The target is a putative nucleic acid-binding protein from Aurantimonadaceae.

Target sequence: MDGPTIYLDTNVLIALVEPVAPLTPNQRVFVEQIDAGALIAVTSEIALAECLVKPLTDAVAHTVRAYYALFASQSWLAVMSVSRAVLVEAAALRAAHRMALPDAIHVASARLAEASAFVTDDRRLPVPAVEKLGWSDMPVIR

Starting minibinder sequence: MRRRRRRRRRRRSRLREEMREFYKAMEKRAKLYSGSSFSGSGSGSSYHRILFRIFKAVVNAYEEELKELEEE

All structures and binding changes described here were predicted by computer, and none was measured in the lab.

## Round 1: positions 25, 53 and 62

The starting design, our first baseline, received Ala25Tyr + Arg53Val + Tyr62Trp. Ala25 had grazed target His62, Arg53 had formed a salt bridge with target Asp35, and Tyr62 had lain against target His62 and Arg65, hydrogen-bonding to the latter.

These substitutions yielded a far looser predicted binder and were dropped. The variant could not be placed reliably on the target, so the cause stayed unclear.

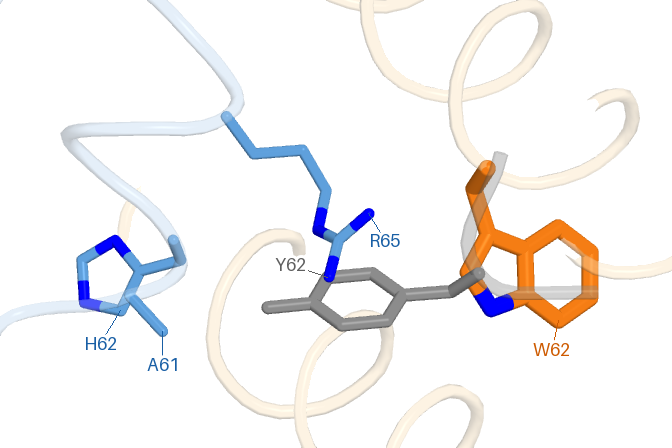
Binder Tyr62Trp near target Ala61, His62 and Arg65, with the old side chain gray, the new one orange and target residues blue. The close-ups each come from a single predicted structure, whose polar contacts are dashed; the description keeps to bonds found in a majority of the models.

## Round 2: positions 32 and 65

Next came Leu32Val + Glu65Met. Leu32, in the binder's first helix, had rested on the target's Pro19–Ala21 loop, while Glu65, in the second, had paired with target Arg65.

Applied to the baseline, the pair was predicted to disfavor binding and was discarded. Val32 still reached the loop, though binder Tyr47 lost touch with target Val31. Met65 lay against the arginine but could not complement its charge, a plausible source of the loss.

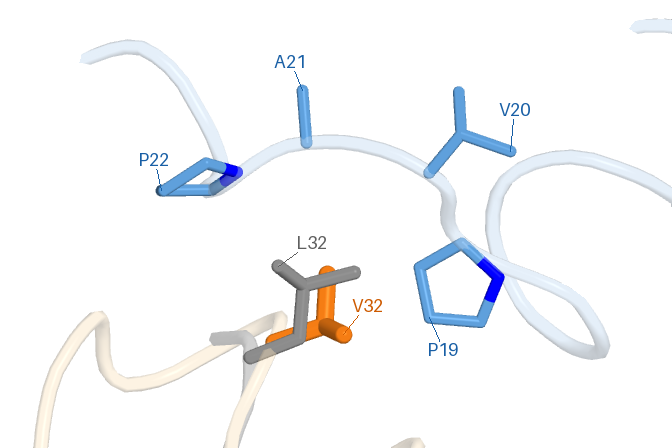
Leu32Val beside target Pro19, Val20, Ala21 and Pro22.

## Round 3: positions 32, 33 and 54

This round combined Leu32Val + Tyr33Val + Ile54Ser. Next to Leu32 on the target loop, Tyr33 had touched target Pro19 and Leu23 and hydrogen-bonded to the Ala15 backbone. Ile54 had sat against target Ala66 and Gln74.

With these changes, the binder likely ranked below the baseline, which stayed. Val33 gave up the Ala15 bond, though its backbone bonded to target Leu23 and Arg28, and Ser54 traded its packing for a hydrogen bond to target Trp76. Binder Tyr47 also came away from target Leu16, Leu23 and Val31. The new polar contacts perhaps failed to repay the lost hydrophobic ones.

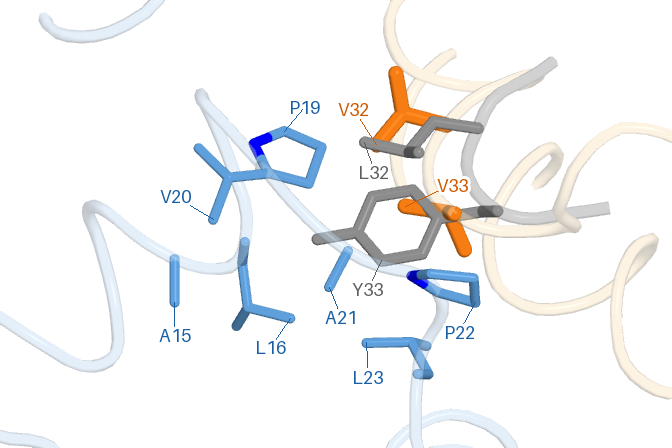
Tyr33Val and Leu32Val with target Ala15, Leu16 and Pro19 through Leu23.

## Round 4: positions 32, 58 and 61

The substitutions were Leu32Ile + Val58Ile + Ala61Phe. Leu32 had covered the target loop, Val58 had nestled against target Arg65 and Ala66, and Ala61 had just brushed that arginine.

Compared with the baseline, the set was predicted to reduce affinity sharply and was abandoned. No dependable complex emerged. Added bulk near target Arg65 may have crowded the interface, but that is conjecture.

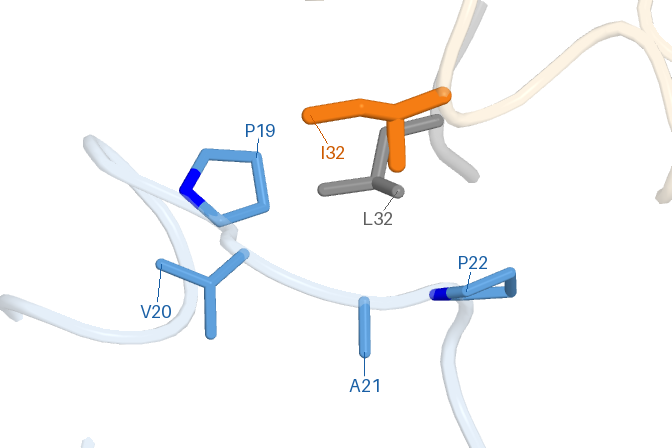
Leu32Ile beside target Pro19 through Pro22.

## Round 5: position 32

Here Leu32Val was made alone, shortening the side chain that met target Pro19, Val20 and Ala21.

Predicted affinity roughly matched the baseline, and leucine stayed. Valine kept those contacts, while binder Tyr47 again let go of target Val31. Either aliphatic residue seemed adequate for this nonpolar loop, which points to the accompanying substitutions as the likelier trouble in rounds 2 and 3.

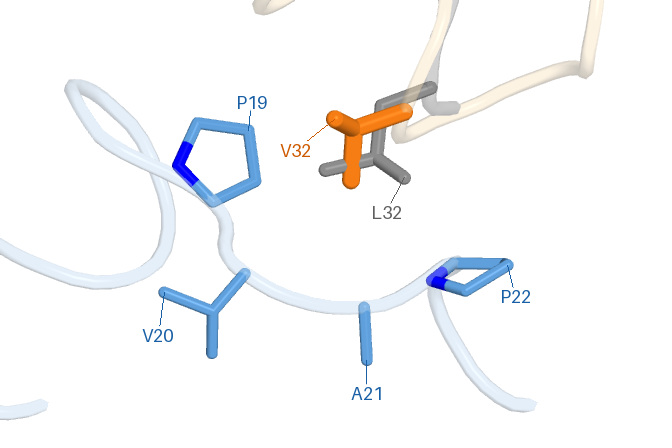
Leu32Val against the target's Pro19–Pro22 loop.

## Round 6: positions 46, 50 and 54

Ser46Asp + Ile50Tyr + Ile54Val altered one face of the second helix. Ser46 had touched target Val31, Glu32 and Asp35, hydrogen-bonding to the last. Ile50 had met target Trp76, and Ile54 target Ala66 and Gln74.

The variant was predicted to be much the weaker binder and was set aside. Its placement was uncertain, though an aspartate beside the target's Glu32 and Asp35 would be expected to repel them.

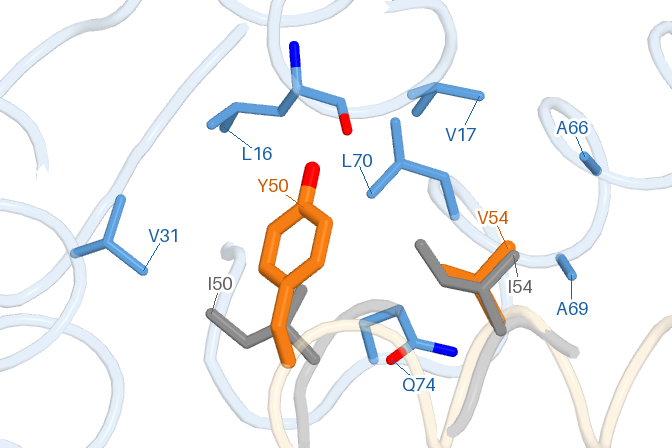
Ile50Tyr and Ile54Val, laid onto the earlier design's pose, near target Leu16, Val17, Val31, Ala66, Leu70 and Gln74.

## Round 7: positions 18 and 33

Glu18Arg + Tyr33Phe reversed the charge of a residue lying against target Ala61 and removed the hydroxyl from the tyrosine bonded to the target's Ala15 backbone.

The pair gave a far looser binder in prediction and was rejected. There was no trustworthy arrangement to inspect. Arg18 might have been unwelcome near target Arg65, but its effect could not be separated from that of Phe33.

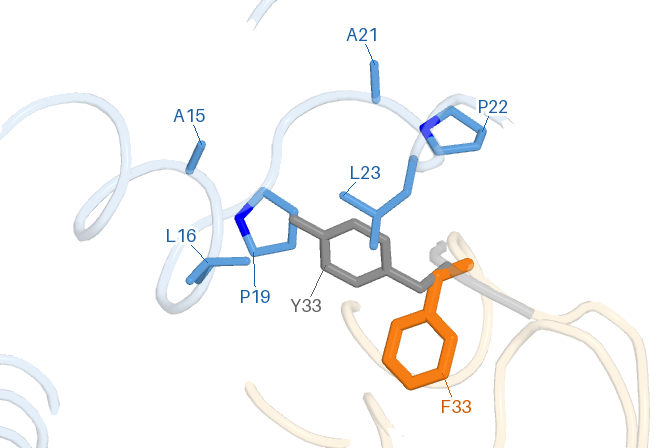
Tyr33Phe, laid onto the earlier design's pose, near target Ala15, Leu16, Pro19 and Leu23.

## Round 8: positions 33 and 46

Tyr33Trp + Ser46Asn enlarged the residues that had hydrogen-bonded to the target's Ala15 backbone and Asp35, respectively.

The combination was computed to be about binding-neutral, leaving the baseline unchanged. Trp33 spread over target Leu16, Pro19 and Leu23, and its backbone bonded to target Arg28. Asn46 made no lasting contact, and binder Tyr47 lost its hold on target Leu16. Gains may have offset losses, but neither original hydrogen bond looked essential.

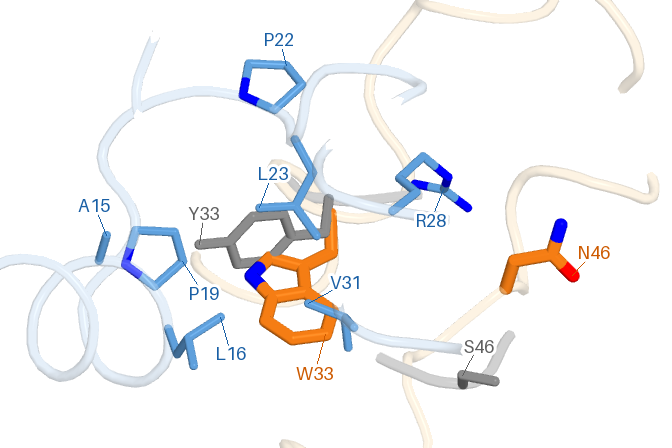
Tyr33Trp and Ser46Asn with target Leu16, Pro19, Leu23, Arg28 and Val31.

## Round 9: positions 22, 46 and 50

The next set was Phe22Leu + Ser46Ala + Ile50Leu. Phe22 had leaned on target His62, Ser46 on target Val31, Glu32 and Asp35, and Ile50 on target Trp76.

The variant likely ranked above the baseline as a binder, and replaced it. Leu22 kept the histidine contact, Ala46 kept the packing without the hydrogen bond, and Leu50 now reached target Val31 and Asp35 as well as Trp76. Binder Arg29 lost a hydrogen bond to target Thr63. Broader packing and the good helix propensity of alanine and leucine may have helped, though no substitution was tested alone.

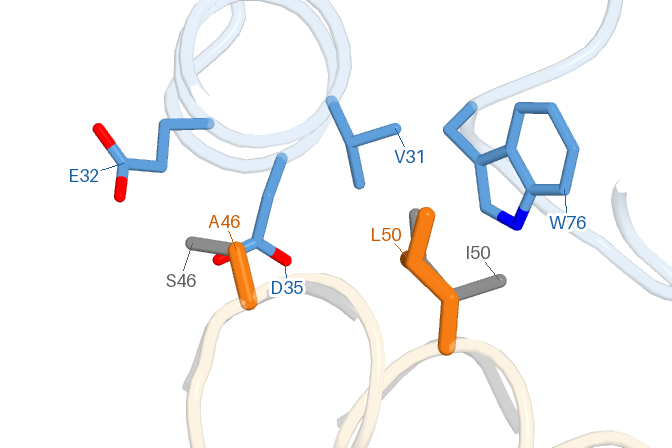
Ser46Ala and Ile50Leu facing target Val31, Glu32, Asp35 and Trp76.

## Round 10: positions 46, 50 and 51

Ala46Ser + Leu50Ile + Leu51Met restored two starting residues facing the target's Val31–Asp35 stretch and replaced a leucine that had only skimmed target Leu16 and Val17.

The set was predicted to preserve affinity and was not adopted. Ser46 regained its bond to target Asp35, Ile50 lost target Val31, and Met51 settled onto target Val17. Either methionine compensated, or the restored residues mattered less than Leu22, which remained.

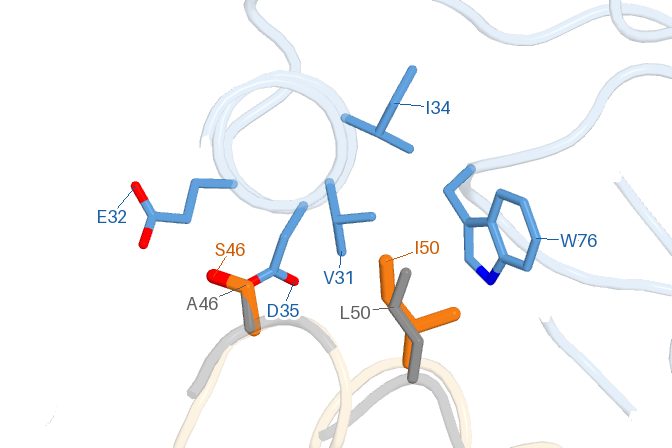
Leu50Ile and Ala46Ser near target Val31, Glu32, Ile34, Asp35 and Trp76.

## Round 11: positions 29, 51 and 62

This round tried Arg29Lys + Leu51Arg + Tyr62Trp. Arg29 had touched target Pro19 and bonded to the Val17 backbone, Leu51 had bordered target Leu16 and Val17, and Tyr62 had engaged target His62 and Arg65.

Predicted affinity fell steeply, and the baseline stood. The binding geometry was unresolved. A charge at position 51 would suit its hydrophobic neighbors poorly, and Trp62 had now appeared in two heavy losses, though never alone.

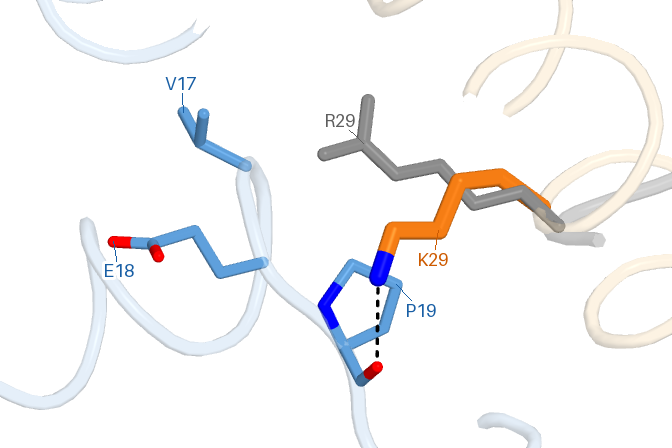
Arg29Lys beside target Val17, Glu18 and Pro19.

## Round 12: position 62

Tyr62Leu removed a ring that had lain against target His62 and Arg65 and hydrogen-bonded to the histidine's backbone.

The variant was the weaker binder in prediction, so tyrosine stayed. Leu62 touched only the arginine. Binder Glu18 gained a salt bridge to that same residue, and binder Phe55 reached target Ala66, apparently without making up the deficit. The site probably valued tyrosine's flat ring, its hydroxyl, or both.

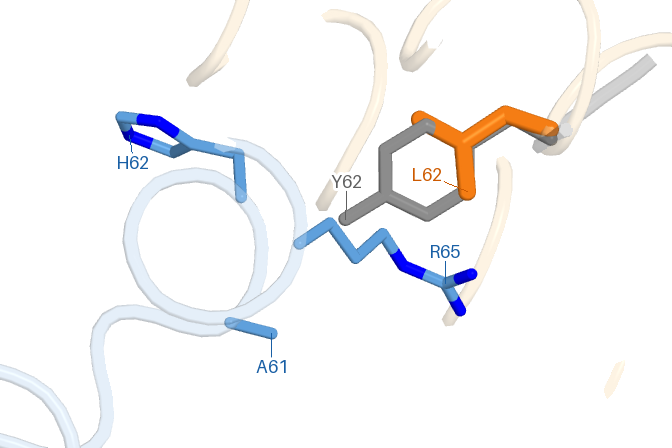
Tyr62Leu near target Ala61, His62 and Arg65.

## Round 13: positions 18, 21 and 49

In Glu18Ala + Glu21Ala + Arg49Lys, all the replaced residues were charged. Glu18 had contacted target Ala61, Glu21 had sat at the fringe of target His62, and Arg49 had paired with target Asp35.

These changes yielded a much looser predicted binder and were dropped. Lys49 kept the salt bridge, both alanines merely grazed the histidine, and binder Ile54 lost target Gln74. Removing negative charge near target Arg65 from an already arginine-rich binder may have been costly.

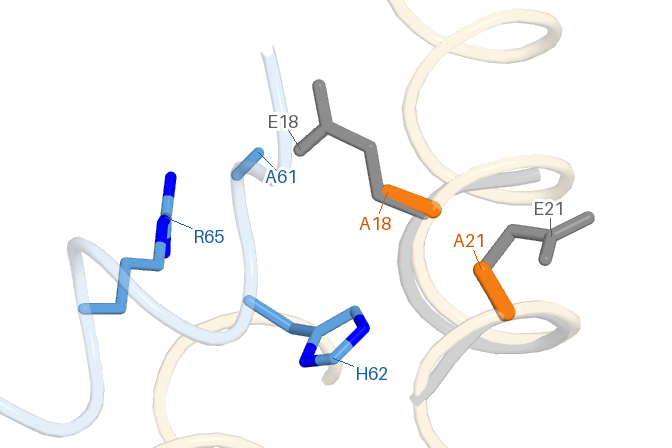
Glu18Ala and Glu21Ala near target Ala61, His62 and Arg65.

## Round 14: positions 22 and 50

Leu22Ile + Leu50Ile exchanged two leucines for their isomer. Leu22 had touched target His62, and Leu50 had spanned target Val31, Asp35 and Trp76.

The pair was predicted to disfavor binding strongly and was discarded. Ile50 retained only the tryptophan, and although Ile22 still met the histidine, binder Tyr62 no longer lay against it. Since Ile50 had been tolerated in round 10, branching close to the backbone at position 22 was the stronger suspect.

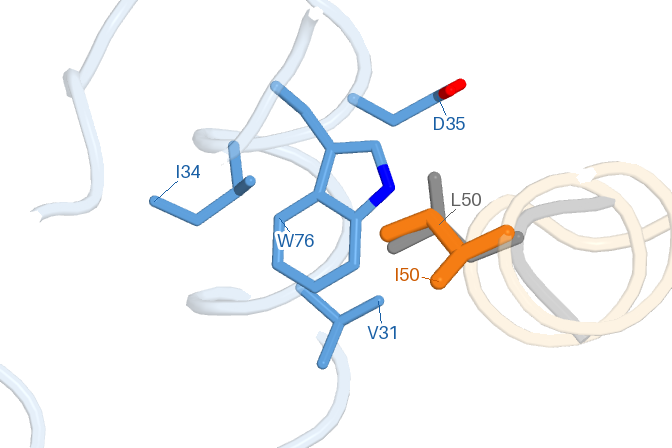
Leu50Ile facing target Val31, Ile34, Asp35 and Trp76.

## Round 15: positions 32 and 65

Leu32Phe + Glu65Phe put aromatic rings in place of the leucine resting on target Val20 and the glutamate paired with target Arg65.

The binder likely ranked far below the baseline, which was kept. No credible docking was obtained. As in round 2, the glutamate's charge was gone, and the ring at position 32 may have added strain.

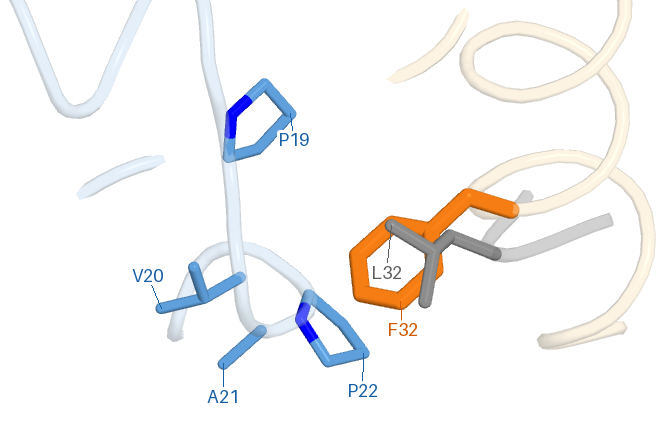
Leu32Phe beside target Pro19 through Pro22.

## Round 16: position 18

Glu18Leu, made alone, replaced the acidic side chain lying against target Ala61.

It was predicted to reduce affinity greatly and was rejected. Leu18 still touched the alanine, while farther away binder Arg53 lost target Asp35 and binder Ile54 shifted from target Gln74 toward Leu70. The local contacts did not explain so large a loss. Every variant lacking Glu18 had fared badly, suggesting that its charge mattered, perhaps through attraction to target Arg65.

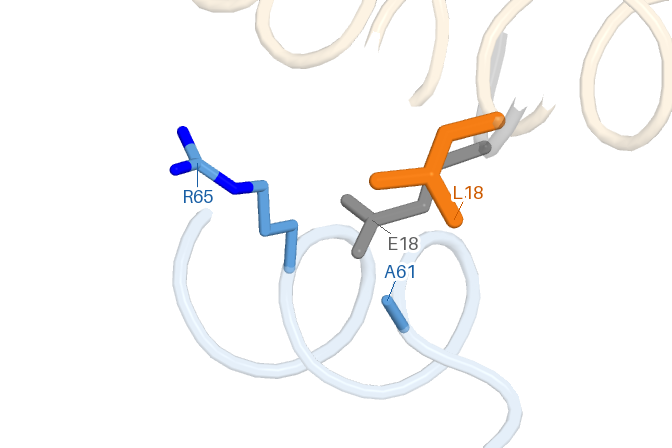
Glu18Leu near target Ala61 and Arg65.

## Round 17: positions 29 and 53

Arg29Tyr + Arg53Ser removed two arginines. The first had touched target Pro19 and bonded to the Val17 backbone, and the second had formed a salt bridge with target Asp35.

Predicted affinity increased, and this variant became the baseline. Tyr29 lay against target Glu18 and Pro19, Ser53 hydrogen-bonded to target Gln74, and binder Phe55 gained target Ala66. Aromatic rings often sit well on proline, and binder Arg49 remained to pair with Asp35. Either substitution could have supplied the gain.

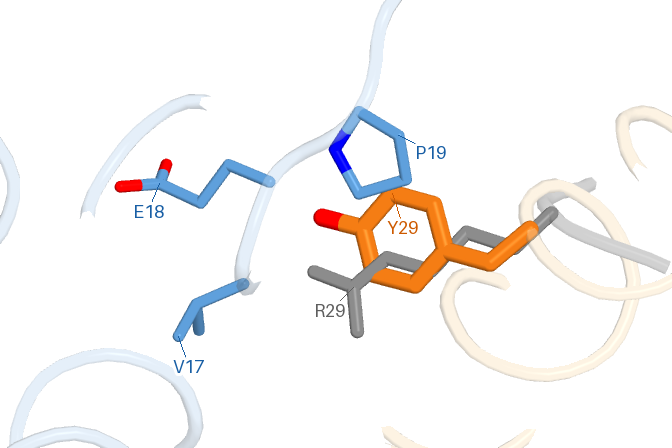
Arg29Tyr beside target Val17, Glu18 and Pro19.

## Round 18: position 33

Tyr33Ala trimmed a side chain that, in the current baseline, only brushed target Arg28.

The variant was predicted to be the stronger binder and was kept. Ala33 made no persistent target contact, while an unfavorable approach between binder Arg11 and target Arg65 disappeared. Shedding a largely idle ring may have let the binder settle better, though the contacts offered no direct explanation.

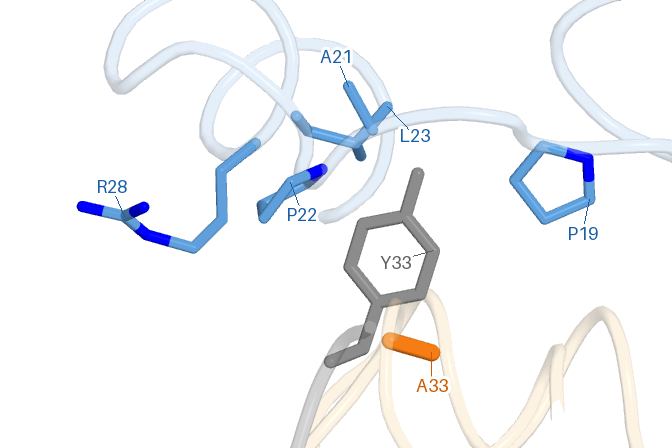
Tyr33Ala near target Pro19, Ala21, Pro22, Leu23 and Arg28.

## The resulting design

The round 18 variant was the best overall, carrying Phe22Leu + Arg29Tyr + Tyr33Ala + Ser46Ala + Ile50Leu + Arg53Ser. It was predicted to bind far better than the start, with a confidently modelled interface.

Final sequence: MRRRRRRRRRRRSRLREEMRELYKAMEKYAKLASGSSFSGSGSGSAYHRLLFSIFKAVVNAYEEELKELEEE

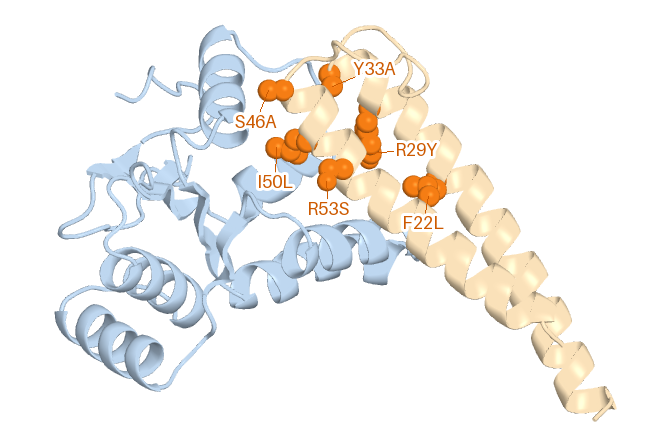
The final complex, with the target pale blue, the binder pale orange and side chains that differ from the start as orange spheres.

## What this target wants

Around target Ala61, His62 and Arg65, the predictions favored glutamates at binder positions 18 and 65, tyrosine at 62 and leucine at 22. The evidence was most direct for Glu18 and Tyr62, each of which was replaced alone.

Along the target's Glu18–Ala21 loop, they favored Tyr29, a modest aliphatic residue at 32 and, with Tyr29 and Ser53 present, alanine at 33.

The binder's second helix supplied a mostly hydrophobic face. Ala46 met target Val31, Leu50 met Trp76, Leu51 met Val17, and Ile54, Phe55 and Val58 gathered around Ala66. Tyr47 covered target Leu16, Pro19, Leu23 and Val31, although it was never varied. At the polar edge, Arg49 paired with target Asp35 and Ser53 bonded to Gln74.

The predictions argued against stripping negative charge from around target Arg65 or replacing Tyr62 with leucine. More tentatively, since these changes came only in combinations, they disfavored isoleucine at 22, aspartate at 46, arginine at 51, serine at 54, and larger rings at 25, 32, 50, 61 or 62.